The target is ribonuclease VapC from an unclassified Chloroflexota bacterium.

Target sequence: MSRVFVDTSALLALLDRADPRHEPARAAFETLADSELMTHGYVVAETIAVTRRRLGVEGVITLLDDILPVIDVAPVEPAMHVKAQALYRESLSSGTSFVDRVSLAVIERDGITSALALDPDLAGPGLTLLPPP

Starting nanobody, numbered sequentially along the chain: QVQLVESGGGSVQPGESLRLSCQASGRSIKLAAMAWYRQAPGKQRELVARIVSNGRTEYGDSAWGRFTISRDNTRNTVYLQMTSLNVEDTAVYYCNGRDLFLILSGEKADYWGRGTQVTVSS

Modelled complex:
């Protein structure tokens, strides 16, 4: 029914049961069982890399075989990459990551109004973060 | 909680086909990775086929080209279509599921059926 963007911060918290934000992320994820979850390839690449380093092969297997199959992964098109890179260059002092700039562009393009995310850097007008900050 | 009940096993001759079914109850399989394993006498349990929640499939060496796994989430059922059966396919076939929410909560995530016997003999 509703489409929800999934951010790296939420995926990492879901994967790591020792993360103090794991339970809020897990609870929010369960409320979205009937929602259409989506993300983009740069989030996937970032999450794989961090998961491999922090949680090892077992964490990556869980990500690839259990979590990502319930999420629709959209490609990052060349024009979107270039736009996000320009915005990132303009805002280096903000601390917003390049992946987050791509995420904001995808959210705008697809009219997304909710995100499963733990970092308030994605917060903005018209976007509700789950779990609430 | 989740019960998995296999059916469709039996005795067949080499070259024949069988379709195994695995009916799940107690929980939807919609967000689960489902699989078929088998265990022949004197051998370790081995993966036959797996299907994750978005339909991506994986096959063990023993199954490639001959077996097809599928799922019907509305019937809460997983199937294994087996063709070109040979004597080496004789085994107990087990349905397996991995529930995503149990994985995330840290509980035991795997569920196993009791198995169904497939016997291929000339």

All structures and binding effects here are computed predictions, and none has been tested by experiment.

In the binder's CDR3, I103 rests against target D66 and makes a backbone hydrogen bond to target R17. What does I to F at position 103 do to binding?

It greatly weakens predicted binding, and no reliable pose emerges. The ring may be too bulky for this spot. The starting design remains the template, the best design so far, from which each candidate is made.

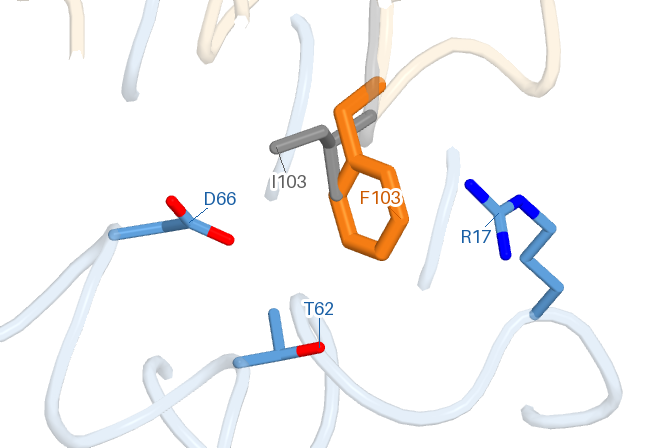
I to F at position 103, with the old side chain gray, the new one orange, and target R17, T62 and D66 blue. In every panel, a dashed line is a polar contact in that particular model; the discussion ignores those that don't recur across predictions.

Binder V52 in CDR2 touches target P69, while A109 in CDR3 has no steady contact. Is the candidate with V to Y at position 52 and A to P at position 109 predicted to bind better?

Yes, it is predicted better and becomes the template. Y52 spans target P69 and V70, although binder R56 loses its bonds to target L64 and D65. The broader ring plausibly helps, but the two mutations cannot be credited separately.

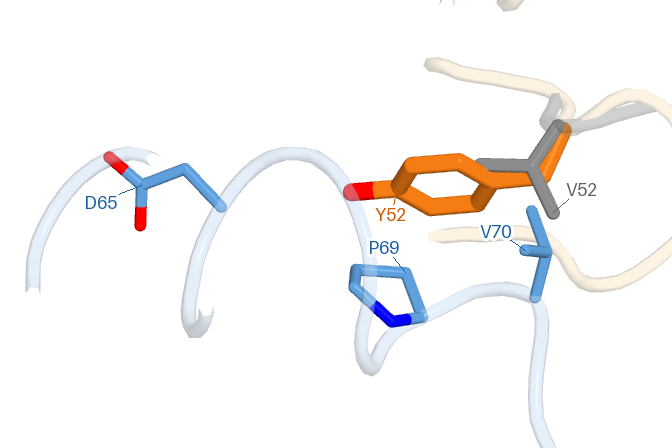
V to Y at position 52 near target D65, P69 and V70, with the old binder overlaid on the new pose.

Binder Y52 covers target P69 and V70. L104 in CDR3 nestles against target L14, R26 and F29, with a backbone hydrogen bond to H22. What affinity change is expected from Y to M at position 52 plus L to F at position 104?

A decrease is expected. M52 trades target V70 for D65, while F104 keeps leucine's contacts and adds target I67. Either the lost ring at 52 or crowding at 104 could be responsible.

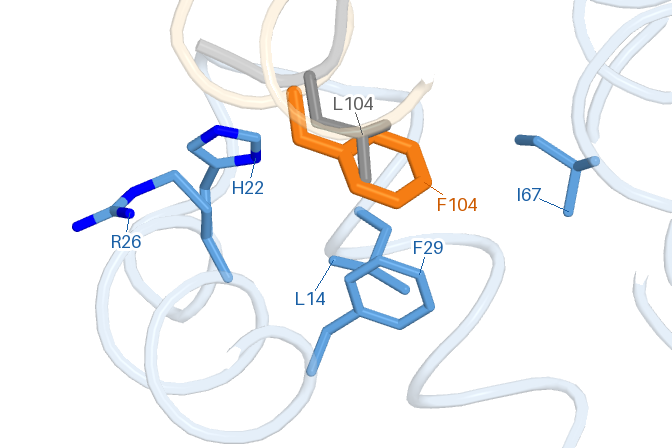
L to F at position 104 among target L14, H22, R26, F29 and I67.

The template's Y52 lies on target P69 and V70, and its I103 on target D66. Would Y to L at position 52 with I to N at position 103 tighten or loosen the grip?

They are predicted to loosen it sharply, leaving no convincing pose. Both mutations remove nonpolar surface from the interface, and either might cause the loss.

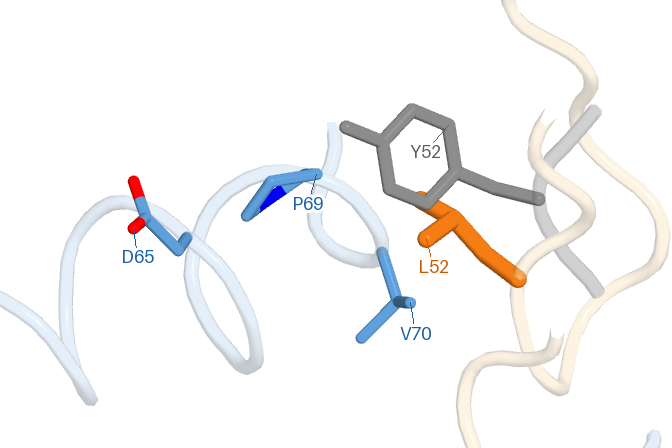
Y to L at position 52 beside target D65, P69 and V70.

Binder L104 sits against target L14, R26 and F29 and bonds to H22. Does L to Y at position 104 help, hurt or make no difference?

It hurts predicted binding badly. Y104 touches target L14, H22 and R26, and its backbone hydrogen bond moves to R17. Binder positions 100 and 104 both lose target F29, and binder I103 loses target D66. The long, polar-tipped ring appears to displace the loop.

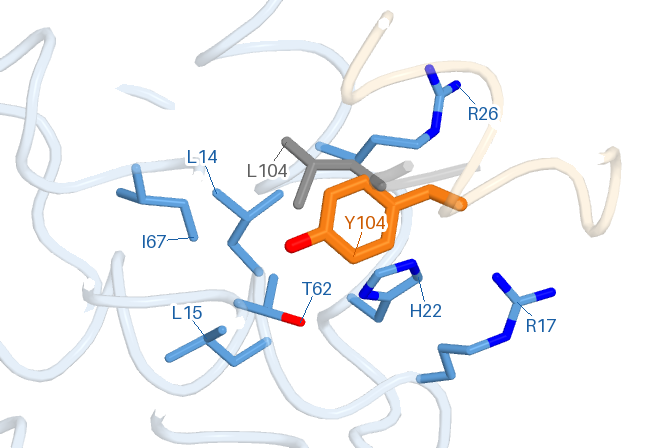
L to Y at position 104, with target residues including L14, R17, H22 and R26.

In the template's CDR1, L31 touches target A33. Is L to F at position 31 favourable for binding?

It is predicted to be neutral, so the template keeps leucine. F31 reaches target F29, A33, L37 and V70, and binder S53 and L100 gain contacts too. Why this wider coverage brings no benefit is unclear.

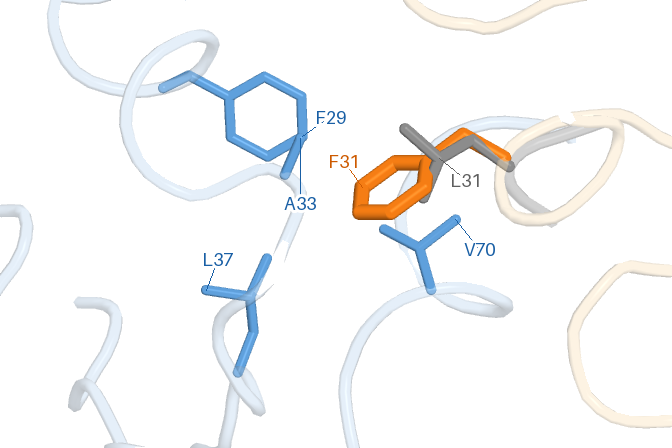
L to F at position 31 near target F29, A33, L37 and V70, with the old binder overlaid on the new pose.

Binder I103 leans on target D66. What does I to V at position 103 do to binding?

It strengthens predicted binding, and this candidate becomes the template. V103 still touches target D66, and binder L31 gains target E30. Valine keeps isoleucine's branched, nonpolar shape with one carbon fewer, which may let the loop settle more comfortably.

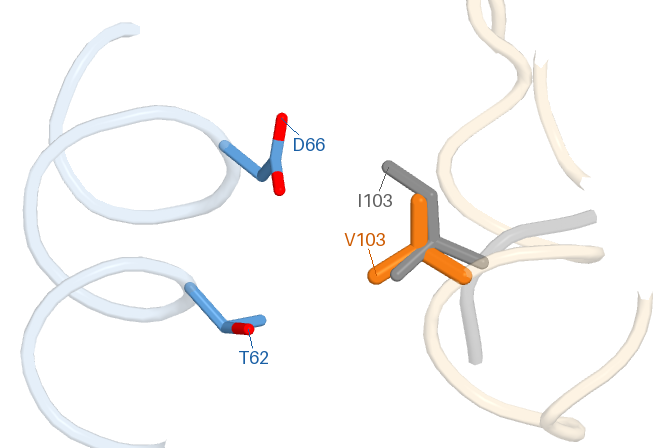
I to V at position 103 beside target T62 and D66.

In the binder's CDR3, R98 forms a salt bridge with target D66, and S105 touches target R26. Is the candidate with R to M at position 98 and S to P at position 105 predicted to bind better?

No, it is predicted far worse and cannot be placed with confidence. Methionine cannot form the salt bridge, and proline restricts the backbone, so either could be at fault.

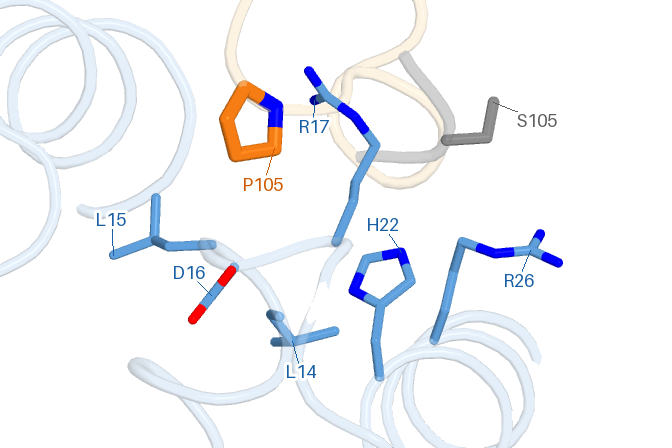
S to P at position 105, overlaid on the earlier pose, near target residues including R17, H22 and R26.

Binder N54 in CDR2 hydrogen-bonds to the backbone of target P69 and touches V70. What affinity change is expected from N to M at position 54?

Modelled affinity falls. M54 lies along target V70, I71 and D72 but cannot make that hydrogen bond. Binder S53 bonds to target P69 instead, while binder K30 loses its salt bridge to target D34. The added nonpolar contact apparently does not repay these losses.

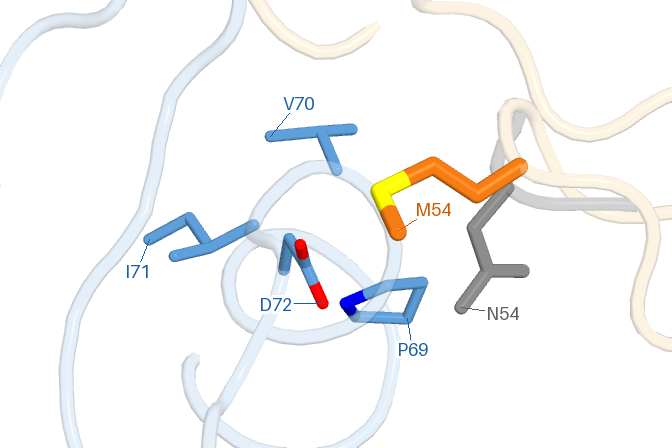
N to M at position 54 near target P69, V70, I71 and D72, with the old binder overlaid on the new pose.

Binder R56 in CDR2 bonds to the backbone of target P69 and pairs with D72, while binder L104 meets target L14, H22, R26 and F29. Would R to I at position 56 with L to Q at position 104 tighten or loosen the grip?

The predicted grip loosens greatly, with no dependable pose. One mutation removes a charged partner and the other puts an amide against nonpolar side chains, so both may contribute.

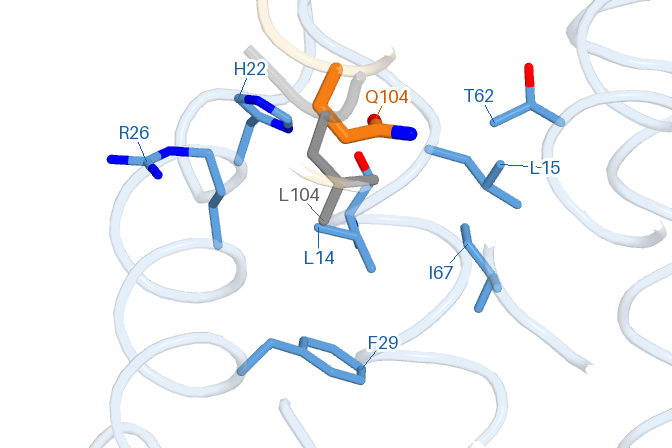
L to Q at position 104, with target residues including L14, H22, R26 and F29.

Binder A32 in CDR1 makes no lasting contact with the target. Is A to L at position 32 helpful, harmful or neutral?

It is neutral in the prediction and is not kept. L32 does not engage the target either, which probably explains the result, although binder K30 and L31 shed some contacts.

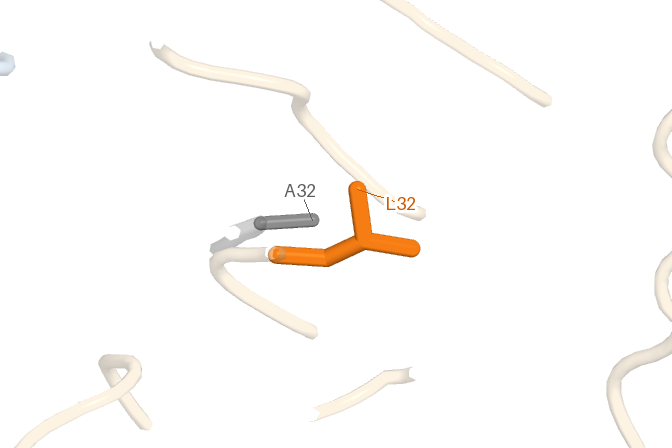
A to L at position 32, with no target residue close enough to draw.

In the template carrying V103, L104 contacts target L14, H22, R26 and F29. Is L to Y at position 104 favourable here?

No, it is predicted to be strongly unfavourable. Y104 leaves target R26 and F29 and lies against L14, R17, H22 and I67, while binder V103 loses target D66. A smaller neighbour seemingly does not make room for tyrosine.

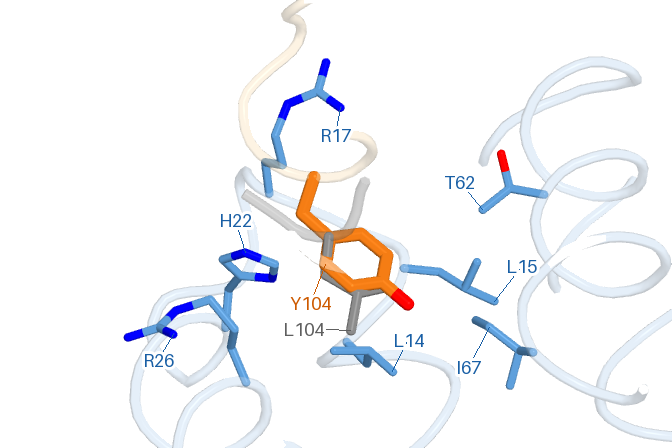
L to Y at position 104, with target residues including L14, R17, H22 and I67.

Binder L104 fits against target L14, R26 and F29, with its backbone bond to H22. What does L to W at position 104 do to binding?

It weakens predicted binding severely. W104 touches target L14, H22 and R26 but loses F29 and the hydrogen bond, and binder V103 comes off target D66. As with tyrosine, the site appears too small for the ring.

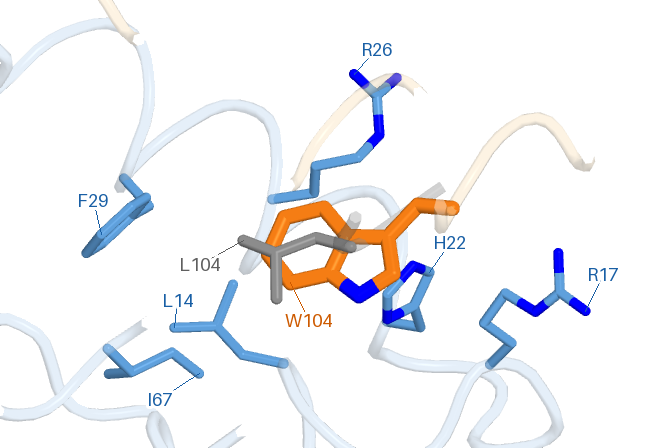
L to W at position 104, with target residues including L14, H22, R26 and F29.

Binder F101 in CDR3 rests on target R26 and E30. Is the candidate with F to M at position 101 predicted to bind better?

Yes, it is predicted better and becomes the template. M101 keeps those contacts and adds target F29. A flexible nonpolar chain may follow this helix more closely than a rigid ring can.

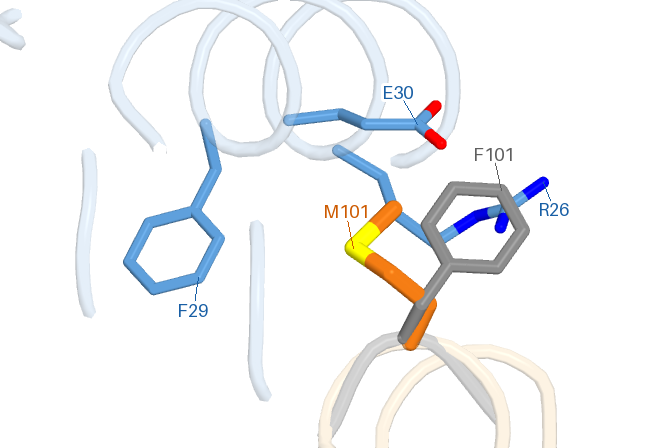
F to M at position 101 against target R26, F29 and E30.

Binder S53 in CDR2 only grazes target V70, and binder L104 now meets target L14, H22, R26 and I67. What affinity change is expected from S to D at position 53 plus L to Q at position 104?

A large decrease is expected, and the pose becomes uncertain. Both mutations put strongly polar groups near nonpolar surface. Glutamine at 104 is a recurring suspect, but it has not been tried alone.

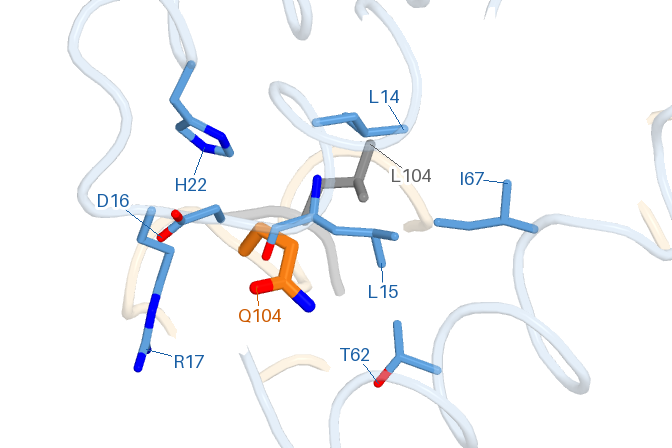
L to Q at position 104, with target residues including L14, H22 and I67.

Binder S53 makes only glancing contact with target V70. Would S to F at position 53 tighten or loosen the grip?

Likely neither, as predicted binding holds steady and the template stays. F53 reaches target F29 and V70, so there seems to be room here but little to gain.

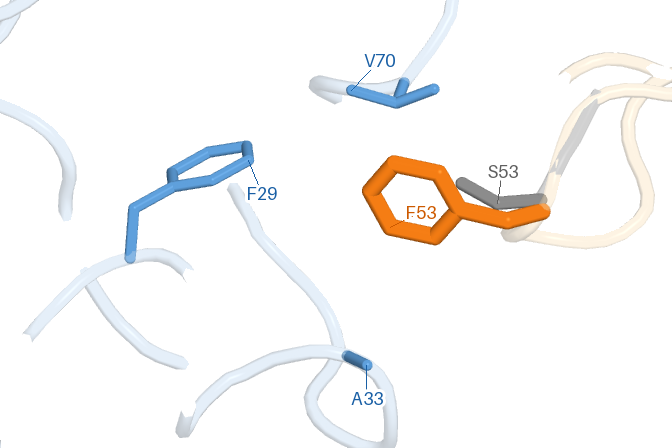
S to F at position 53 near target F29, A33 and V70.

The template's S53 just brushes target V70. Does S to M at position 53 help, hurt or make no difference?

It makes no notable predicted difference, and serine stays. Like phenylalanine, M53 touches target F29 and V70, suggesting that flexibility offers no advantage at this position.

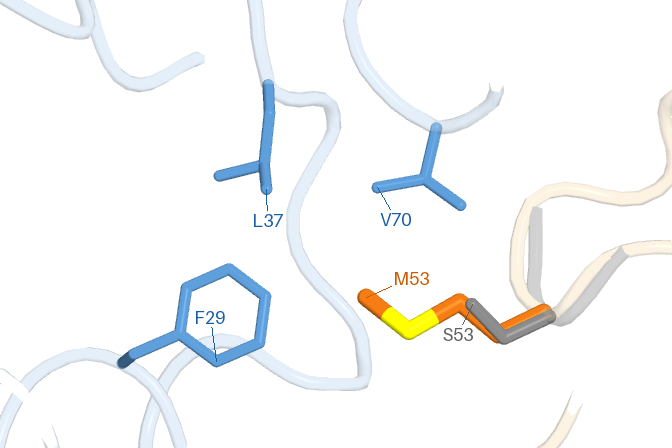
S to M at position 53 near target F29, L37 and V70.

Binder Y52 lies across target P69 and V70. Is Y to D at position 52 favourable for binding?

No, it is predicted to be very unfavourable. D52 keeps only target P69, and binder L31 loses target E30, although binder L100 gains target I67 and V70. A short, charged side chain probably covers this nonpolar patch poorly and may be repelled by target D65.

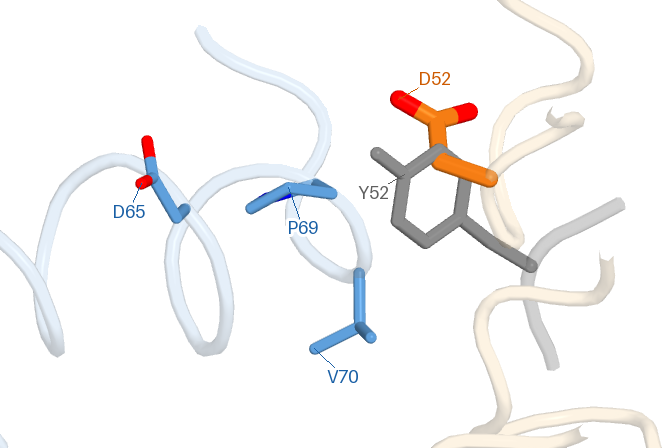
Y to D at position 52 beside target D65, P69 and V70.

The best design carries V to Y at position 52, F to M at position 101, I to V at position 103 and A to P at position 109. It is predicted to bind far better than the start, with a confidently modelled interface.

Final sequence: QVQLVESGGGSVQPGESLRLSCQASGRSIKLAAMAWYRQAPGKQRELVARIYSNGRTEYGDSAWGRFTISRDNTRNTVYLQMTSLNVEDTAVYYCNGRDLMLVLSGEKPDYWGRGTQVTVSS

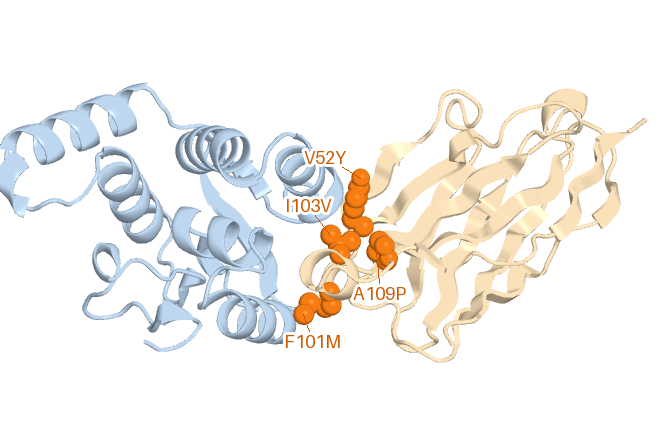
The final complex, with the target pale blue, the binder pale orange and the mutated side chains as orange spheres.

Against the target's helices, the predictions favour nonpolar CDR3 side chains of modest size. Binder L100 meets target F29 and D66, M101 follows target R26, F29 and E30, and V103 rests on target D66. Binder L104 fits among target L14, R26 and I67, with a backbone bond to H22. On the target's loop at P69 and V70, they favour a broad tyrosine at binder position 52 and a hydrogen-bonding asparagine at 54, accompanied by R56. Salt bridges from binder R98 to target D66 and from binder K30 to target D34 complete the interface, along with binder L31 on target E30 and A33.

The predictions disfavour phenylalanine at 103, tyrosine or tryptophan at 104, aspartate at 52 and methionine at 54. Amides at 103 or 104 and the loss of R56 or R98 also look risky, though that evidence comes only from paired mutations. Larger nonpolar side chains at 31, 32 and 53 are tolerated but bring no predicted gain.